The target was a plastocyanin from Halobacteriales, with the sequence: MTGFSRRSVLRAAGLTAVGTLAGCTSDGSSDGSGATPTDSPGDIVAGPGGAYAFDPESYTASVGETVTWYFASPTHNVGCRPGDAPQVSLPDGAEPFASYQDGDVGRTVRQGETYEHTFETAGEYTYVCIPHSRQGMAGTVVVEE
The reference at the outset was a 72-residue minibinder with the sequence: PYLPMVAFMFEREYGIPDPTEEDIRKLIRFFREDPEEAVERFRKFAAGDDLSEEEIVRQMIEMLREAIRELQ

Modelled complex:
């Protein structure tokens, strides 16, 4: 049991249910992974419809989960390294992550590609799209034990 | 829109947070007239890690032209 749907089986919820299940889906799946009308090629979409946003803005993961960002429009990246933008924060002892290599904070991910990171430290991470951090393009990952 | 990305590039590379249309046109000329040096300076803003010089030039000029349209 590996891959995308395995994350959906954590706790509770309406795991990986496609779209509209017959009347039984309360869109109450707390993970958000089971209710969309289309298959998502990742856990978080960067730039949906060209917006300066990550969707969902806040994503909840478990320790050990690999989270995937899908880039729906150009000129976006993911940055969660201290000092790369004022909004960035992460738990003490957590491994910083970024879709770019050190020093290349302006390098973007091509539309249609993905970026992944595996979270090993519980806590709240605030990350940004570096080119659009002034436009408020930021998100959170909340990692739970 | 591409103008925020272009402004970000100008700010980081030249310290110009609000480039004018003239500033952007100068950068287009730089890519056209000295593509090797322009790419050396700007590849760090490209989409992807393994692009050829030619693809970086094309990507950058297209983005810069679109940013000019957004100013007009």
């Amino acid at each position: 049991m590996t891959g995308f749907s395995r994350r959906s089986v954590l706790r509770a919820a309406g795991l990986t249910a496609v779209g509209t299940l017959a009347g039984c889906t309360s869109d109450g799946s707390s993970d958000g992974s089971g209710a969309t009308p289309t298959d998502s090629p990742g856990d978080i979409v960067a730039g949906p419809g060209g917006a300066y946003a990550f969707d969902p803005e806040s994503y909840t993961a478990s320790v050990g989960e690999t989270v995937t960002w899908y880039f729906a429009s150009p000129t976006h990246n993911v940055g969660c390294r201290p000092g790369d933008a004022p909004q960035v924060s992460l738990p003490d002892g957590a491994e910083p992550f970024a879709s770019y290599q050190d020093g290349d904070v302006g390098r973007t991910v091509r539309q249609g590609e993905t970026y992944e990171h595996t979270f090993e430290t519980a806590g709240e991470y605030t990350y940004v799209c570096i080119p659009h951090s002034r436009q408020g393009m930021a998100g959170t990952v909340v990692v739970e034990e | 829109p591409y103008l925020p990305m272009v402004a970000f590039m100008f700010e980081r590379e030249y310290g110009i947070p609000d480039p004018t249309e003239e500033d952007i046109r100068k950068l287009i000329r730089f890519f056209r007239e000295d593509p090797e040096e322009a790419v050396e300076r700007f590849r760090k803003f490209a989409a992807g890690d393994d692009l050829s010089e030619e693809e970086i030039v094309r990507q950058m000029i297209e983005m810069l032209r679109e940013a000019i349209r957004e100013l007009q």
Every structure and every binding outcome described here was computed from models of the two proteins together, and none was measured.

The first step was the mutation D34E. D34 lay in a loop of the binder and had no steady contact with the target, so the change lengthened an acidic side chain away from the interface. Should the binder carry D34E, its predicted affinity for the target would hold about steady, and D34 was therefore kept in the reference. E34 made no steady contact either. A change that preserves the charge at a position outside the interface would be expected to matter little.

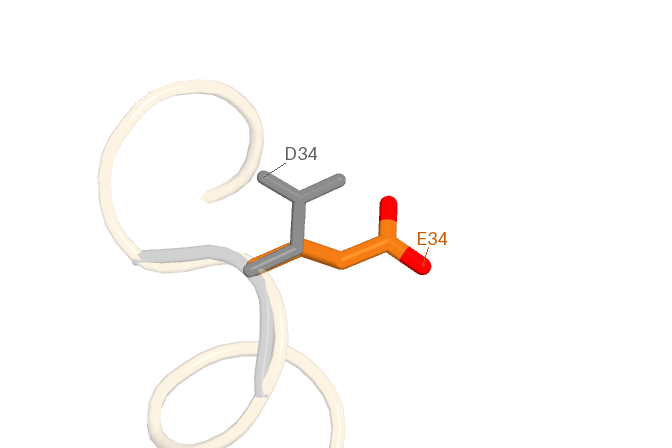
Close-up of D34E, with the old binder laid onto the new pose, the old side chain in gray and the new one in orange; no target residue (these would be blue) is close enough to be drawn. Each close-up shows one of several predicted models, with close polar atoms joined by dashes; the description keeps to bonds found in a majority of the models.

The next step, F8L, concerned the first helix of the binder. F8 rested against G106, I130 and P131 of the target, and the mutation replaced its aromatic ring with a smaller, branched aliphatic side chain. The F8L variant looked like a much worse binder than the reference in the predictions, and F8 stayed. The model did not settle on a reliable placement for the variant, so no new contacts could be read. Leucine is also hydrophobic, so greasiness alone was probably not enough here; the likely loss was the size and flat face of the ring.

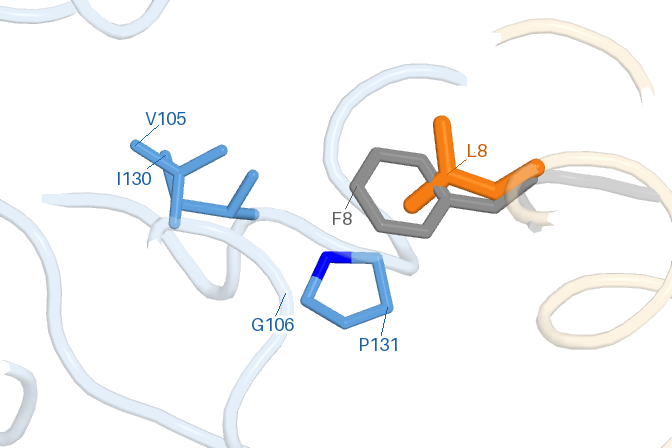
Close-up of F8L, with the variant laid onto the earlier design's pose and target residues V105, G106, I130 and P131 drawn.

In the step that followed, E11 was changed to aspartate (E11D). E11 sat one helical turn further along the first helix and formed a salt bridge with R134 of the target. Aspartate keeps the negative charge but is shorter by one methylene group. The consequence of E11D was strongly weakened predicted binding, and E11 was retained. The variant had no dependable modelled pose from which to read a replacement contact. The shorter side chain may have been unable to keep the pairing with R134.

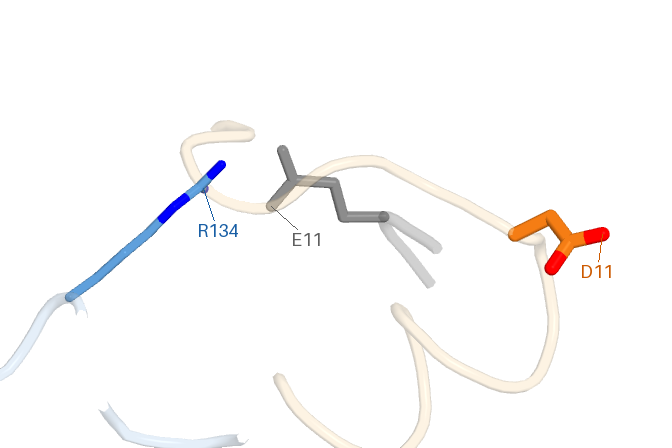
Close-up of E11D, with the variant laid onto the earlier design's pose and target residue R134 drawn.

The same position was then changed to proline (E11P). The residue being replaced was still the glutamate paired with R134 of the target, and proline offers neither a charge nor a long side chain. Judged against the reference, the E11P variant's predicted hold on the target was far looser, and the reference did not change. Again the computed placement was too uncertain to show what P11 touched. Loss of the charge is a sufficient likely reason, although proline also tends to disrupt helices, and the two effects cannot be separated here.

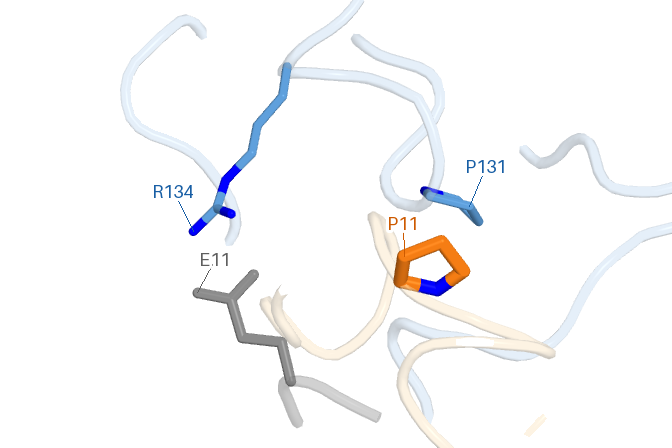
Close-up of E11P, with the variant laid onto the earlier design's pose and target residues P131 and R134 drawn.

A further step at this position was E11R, which replaced the acidic partner of R134 with a long, basic side chain. The binder bearing E11R was predicted to stick to the target much worse than the reference, which kept its glutamate. No trustworthy arrangement of R11 emerged from the model. Arginine has the length but the wrong charge, and it would be expected to repel R134 rather than pair with it.

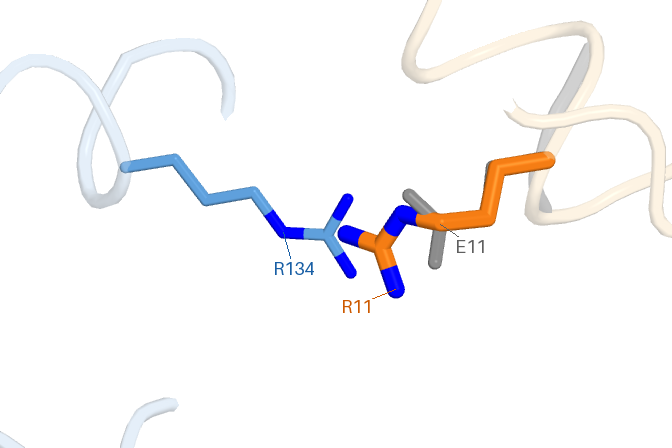
Close-up of E11R, with the variant laid onto the earlier design's pose and target residue R134 drawn.

Attention then passed to M5L. M5, also in the first helix, lay against T75, T108 and P131 of the target; the mutation exchanged a long, flexible hydrophobic side chain for a branched one. As a variant, M5L was classed as strongly destabilizing for predicted binding, and M5 remained. L5 still met T75 and P131 but no longer T108. Elsewhere, the binder's P4 gained contact with H132, while A46 exchanged its backbone-to-backbone hydrogen bond with T108 for a backbone hydrogen bond to R107, and A47 lost its contact with R110. Leucine's different shape probably filled the space near T108 less well.

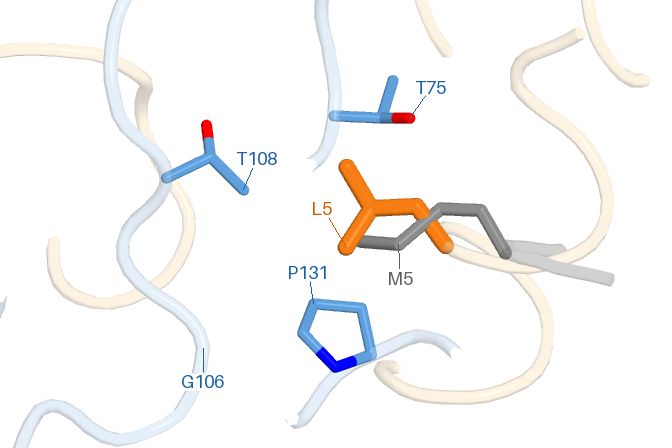
Close-up of M5L, with target residues T75, G106, T108 and P131 drawn.

The following step was Y2W, near the start of the first helix, where Y2 lay against P74 and T75 of the target. The mutation kept an aromatic side chain but made it larger and removed the tyrosine hydroxyl. Should the binder carry Y2W, its predicted affinity for the target would fall, and Y2 was kept. W2 touched the same two residues, but the backbone hydrogen bond between the binder's A46 and T108 was lost. The local contacts do not explain the decline; the bulkier ring may have shifted the binder slightly.

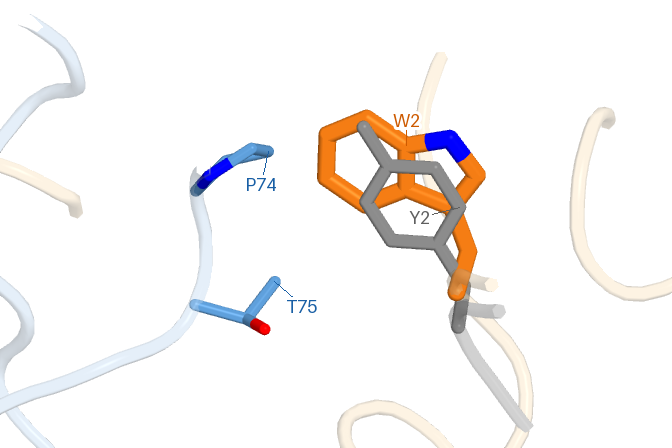
Close-up of Y2W, with target residues P74 and T75 drawn.

D49E was tried next. D49 lay in the loop between the third and fourth helices and formed a salt bridge with R107 of the target, and the mutation lengthened the side chain while keeping its charge. The D49E variant looked like a better binder than the reference in the predictions, so E49 was carried forward into a new reference. In its model, E49 made only light contact with S99 and R107, and the salt bridge was not seen. The visible contacts therefore do not account for the gain, although a negative charge was still held close to R107.

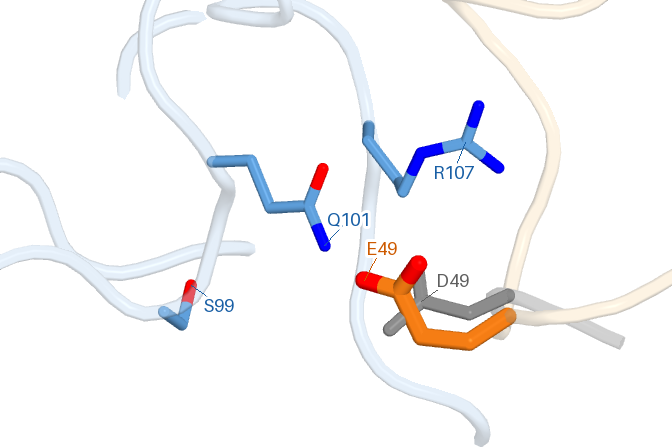
Close-up of D49E, with target residues S99, Q101 and R107 drawn.

With E49 in place, D34E was tested again. D34 still had no steady contact with the target. The consequence of D34E was essentially preserved predicted binding, and the reference retained D34. E34 likewise reached no target residue steadily, which agrees with the view that this loop position lies outside the interface.

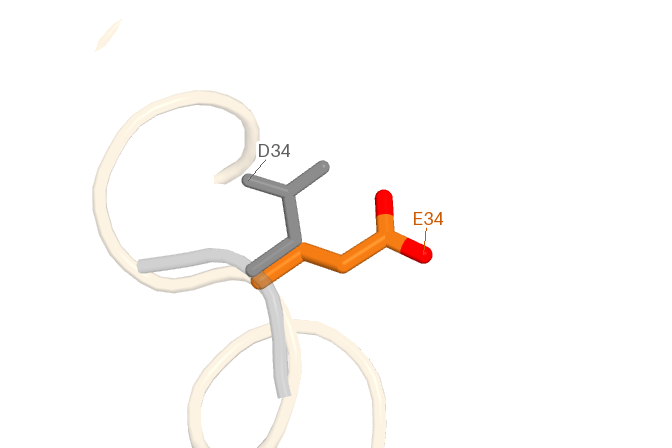
Close-up of D34E in the reference carrying E49; no target residue is close enough to be drawn.

The step after this was F8K. F8 still rested against G106, I130 and P131 of the target, and the mutation put a flexible, positively charged chain in place of the ring. Judged against the reference, the F8K variant's predicted hold on the target was far looser, and F8 was retained. Its pose was not modelled with confidence. Lysine lacks the aromatic ring, as leucine does, and it also brings a charge that a largely nonpolar contact would be expected to disfavor.

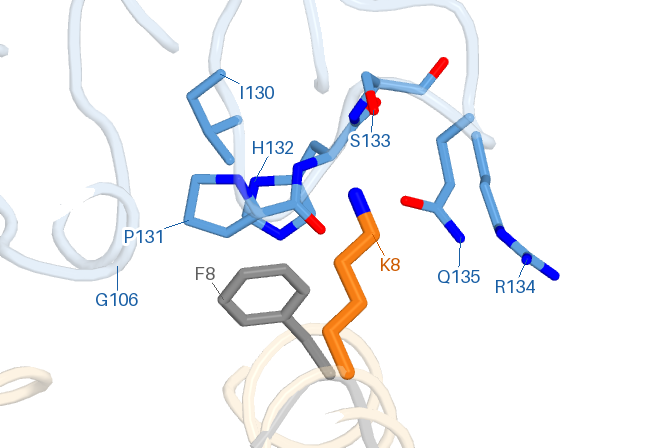
Close-up of F8K, with the variant laid onto the earlier design's pose and target residues G106, I130, P131, H132, S133, R134 and Q135 drawn.

P4R altered another residue of the first helix. P4 lay against Y52 of the target, and arginine replaced this compact, nonpolar residue with a long, charged one. The binder bearing P4R was predicted to stick to the target much worse than the reference, and P4 was kept. The model gave no firm position for R4. Its bulk and charge were probably a poor match for a site where a small, nonpolar residue had met an aromatic ring.

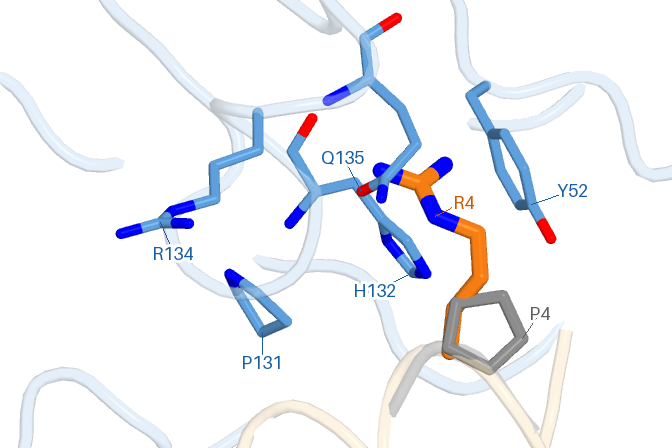
Close-up of P4R, with the variant laid onto the earlier design's pose and target residues Y52, P131, H132, R134 and Q135 drawn.

E49H returned to the loop position already altered. E49 made light contact with S99 and R107, and histidine replaced its acidic side chain with an aromatic ring that is neutral or positively charged. As a variant, E49H was classed as strongly destabilizing for predicted binding, and E49 was retained. No contacts could be assigned to H49 with confidence. The likely reason was loss of the negative charge near R107.

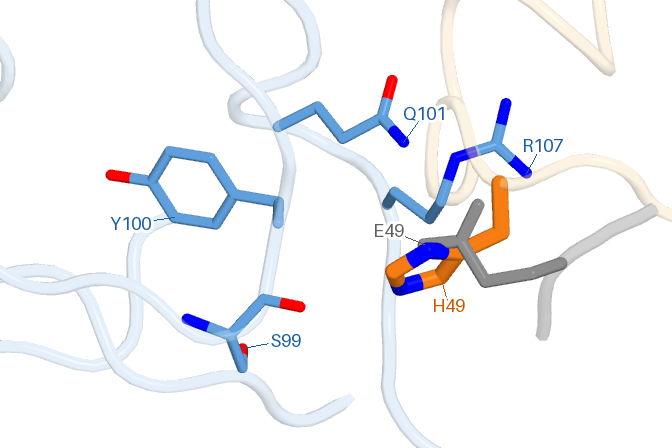
Close-up of E49H, with the variant laid onto the earlier design's pose and target residues S99, Y100, Q101 and R107 drawn.

The mutation E11A then removed most of the side chain that formed the salt bridge with R134 of the target. Should the binder carry E11A, its predicted affinity for the target would fall sharply, and E11 stayed. The interface of the variant was not resolved reliably. Alanine suits a helix well, so the result suggests that the missing acidic group mattered in itself, whatever proline had done to the helix.

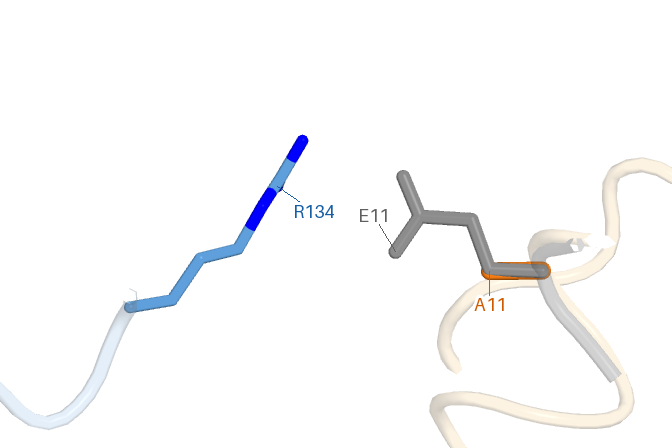
Close-up of E11A, with the variant laid onto the earlier design's pose and target residue R134 drawn.

R43N changed a residue of the third helix. R43 met R107 of the target through a hydrogen bond from its backbone, and asparagine replaced its long, basic side chain with a short, neutral one. The R43N variant looked like a better binder than the reference in the predictions, and N43 joined E49 in the new reference. The backbone hydrogen bond to R107 was preserved. Removing a positive charge close to the positively charged R107 may have eased repulsion.

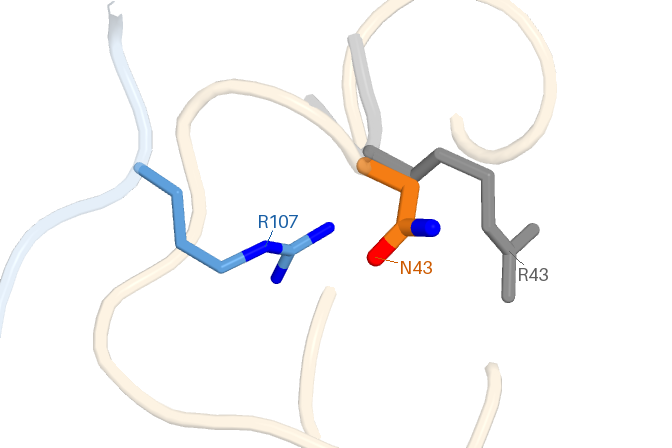
Close-up of R43N, with target residue R107 drawn.

In the next step, A47G, the loop residue A47 lost its methyl group; in the reference it had only lightly touched T108 and R110 of the target. The consequence of A47G was strongly weakened predicted binding, and A47 was kept. G47 formed a backbone hydrogen bond to T108, P1 gained one to Y52, and K44 contacted R107 and paired through its backbone with T108. In exchange, M5 lost T108, and N43 and K44 lost their backbone hydrogen bonds with R107. Glycine's greater flexibility may have allowed the loop to settle differently.

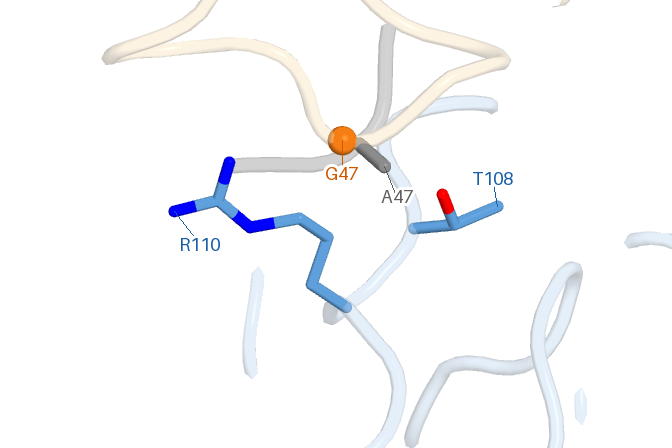
Close-up of A47G, with target residues T108 and R110 drawn.

A46K concerned the neighboring loop residue, A46, which shared a backbone-to-backbone hydrogen bond with T108 of the target. The mutation replaced a small side chain with a long, basic one. Judged against the reference, the A46K variant's predicted hold on the target was far looser, and A46 remained. K46 formed a backbone hydrogen bond to R107 instead, and G48 lost its own backbone pairing with T108. The added bulk, or a second positive charge near R107, probably disturbed the loop.

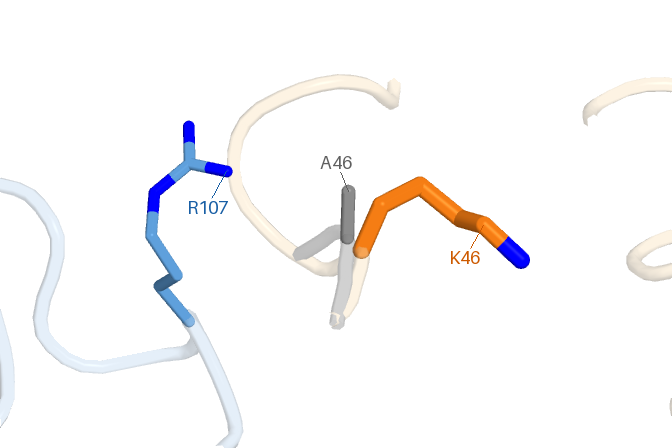
Close-up of A46K, with target residue R107 drawn.

The best design overall was thus the starting binder with D49E and R43N, predicted to bind far better than the start: PYLPMVAFMFEREYGIPDPTEEDIRKLIRFFREDPEEAVERFNKFAAGEDLSEEEIVRQMIEMLREAIRELQ
In its final model, E49 formed a salt bridge with R107, and N43 kept its backbone hydrogen bond to the same residue.

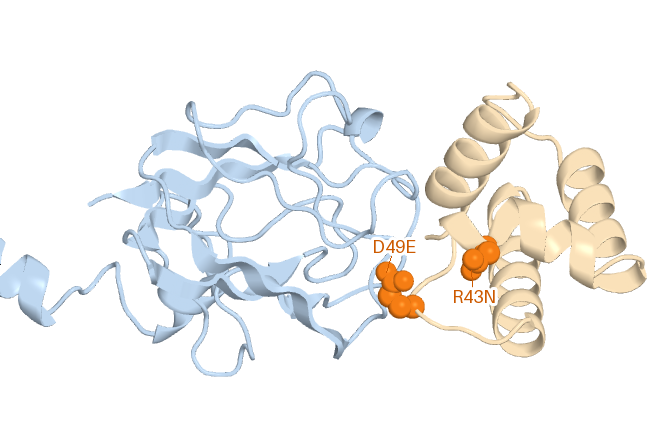
The whole final complex, with the target in pale blue, the binder in pale orange and the side chains that differ from the start as orange spheres.

Taken together, the predictions favored a binder that meets this target with a nonpolar face on its first helix and acidic groups opposite the target's arginines. At position 8 they favored phenylalanine, since neither leucine nor lysine sufficed. Methionine at 5, tyrosine at 2 and proline at 4 were each preferred to the single alternative tried, which is thinner evidence. Position 11 called for glutamate facing R134: a shorter acid, a neutral residue and a basic one were all predicted to be much worse.

Around R107, the predictions favored glutamate over both aspartate and histidine at 49, and asparagine over arginine at 43, though the reason for either gain remains uncertain. The loop at 46 and 47 was best left as alanine, where it could keep its backbone hydrogen bonding with the target; lysine at 46 and glycine at 47 both disturbed that pattern. Position 34 appeared free to vary between the two acids. The main things to avoid were added positive charge near R107 or R134, and polar or poorly fitting replacements on the nonpolar face. K44, F45, G48 and E55 also touched the target in the final model, but they were never varied, so their importance remains untested.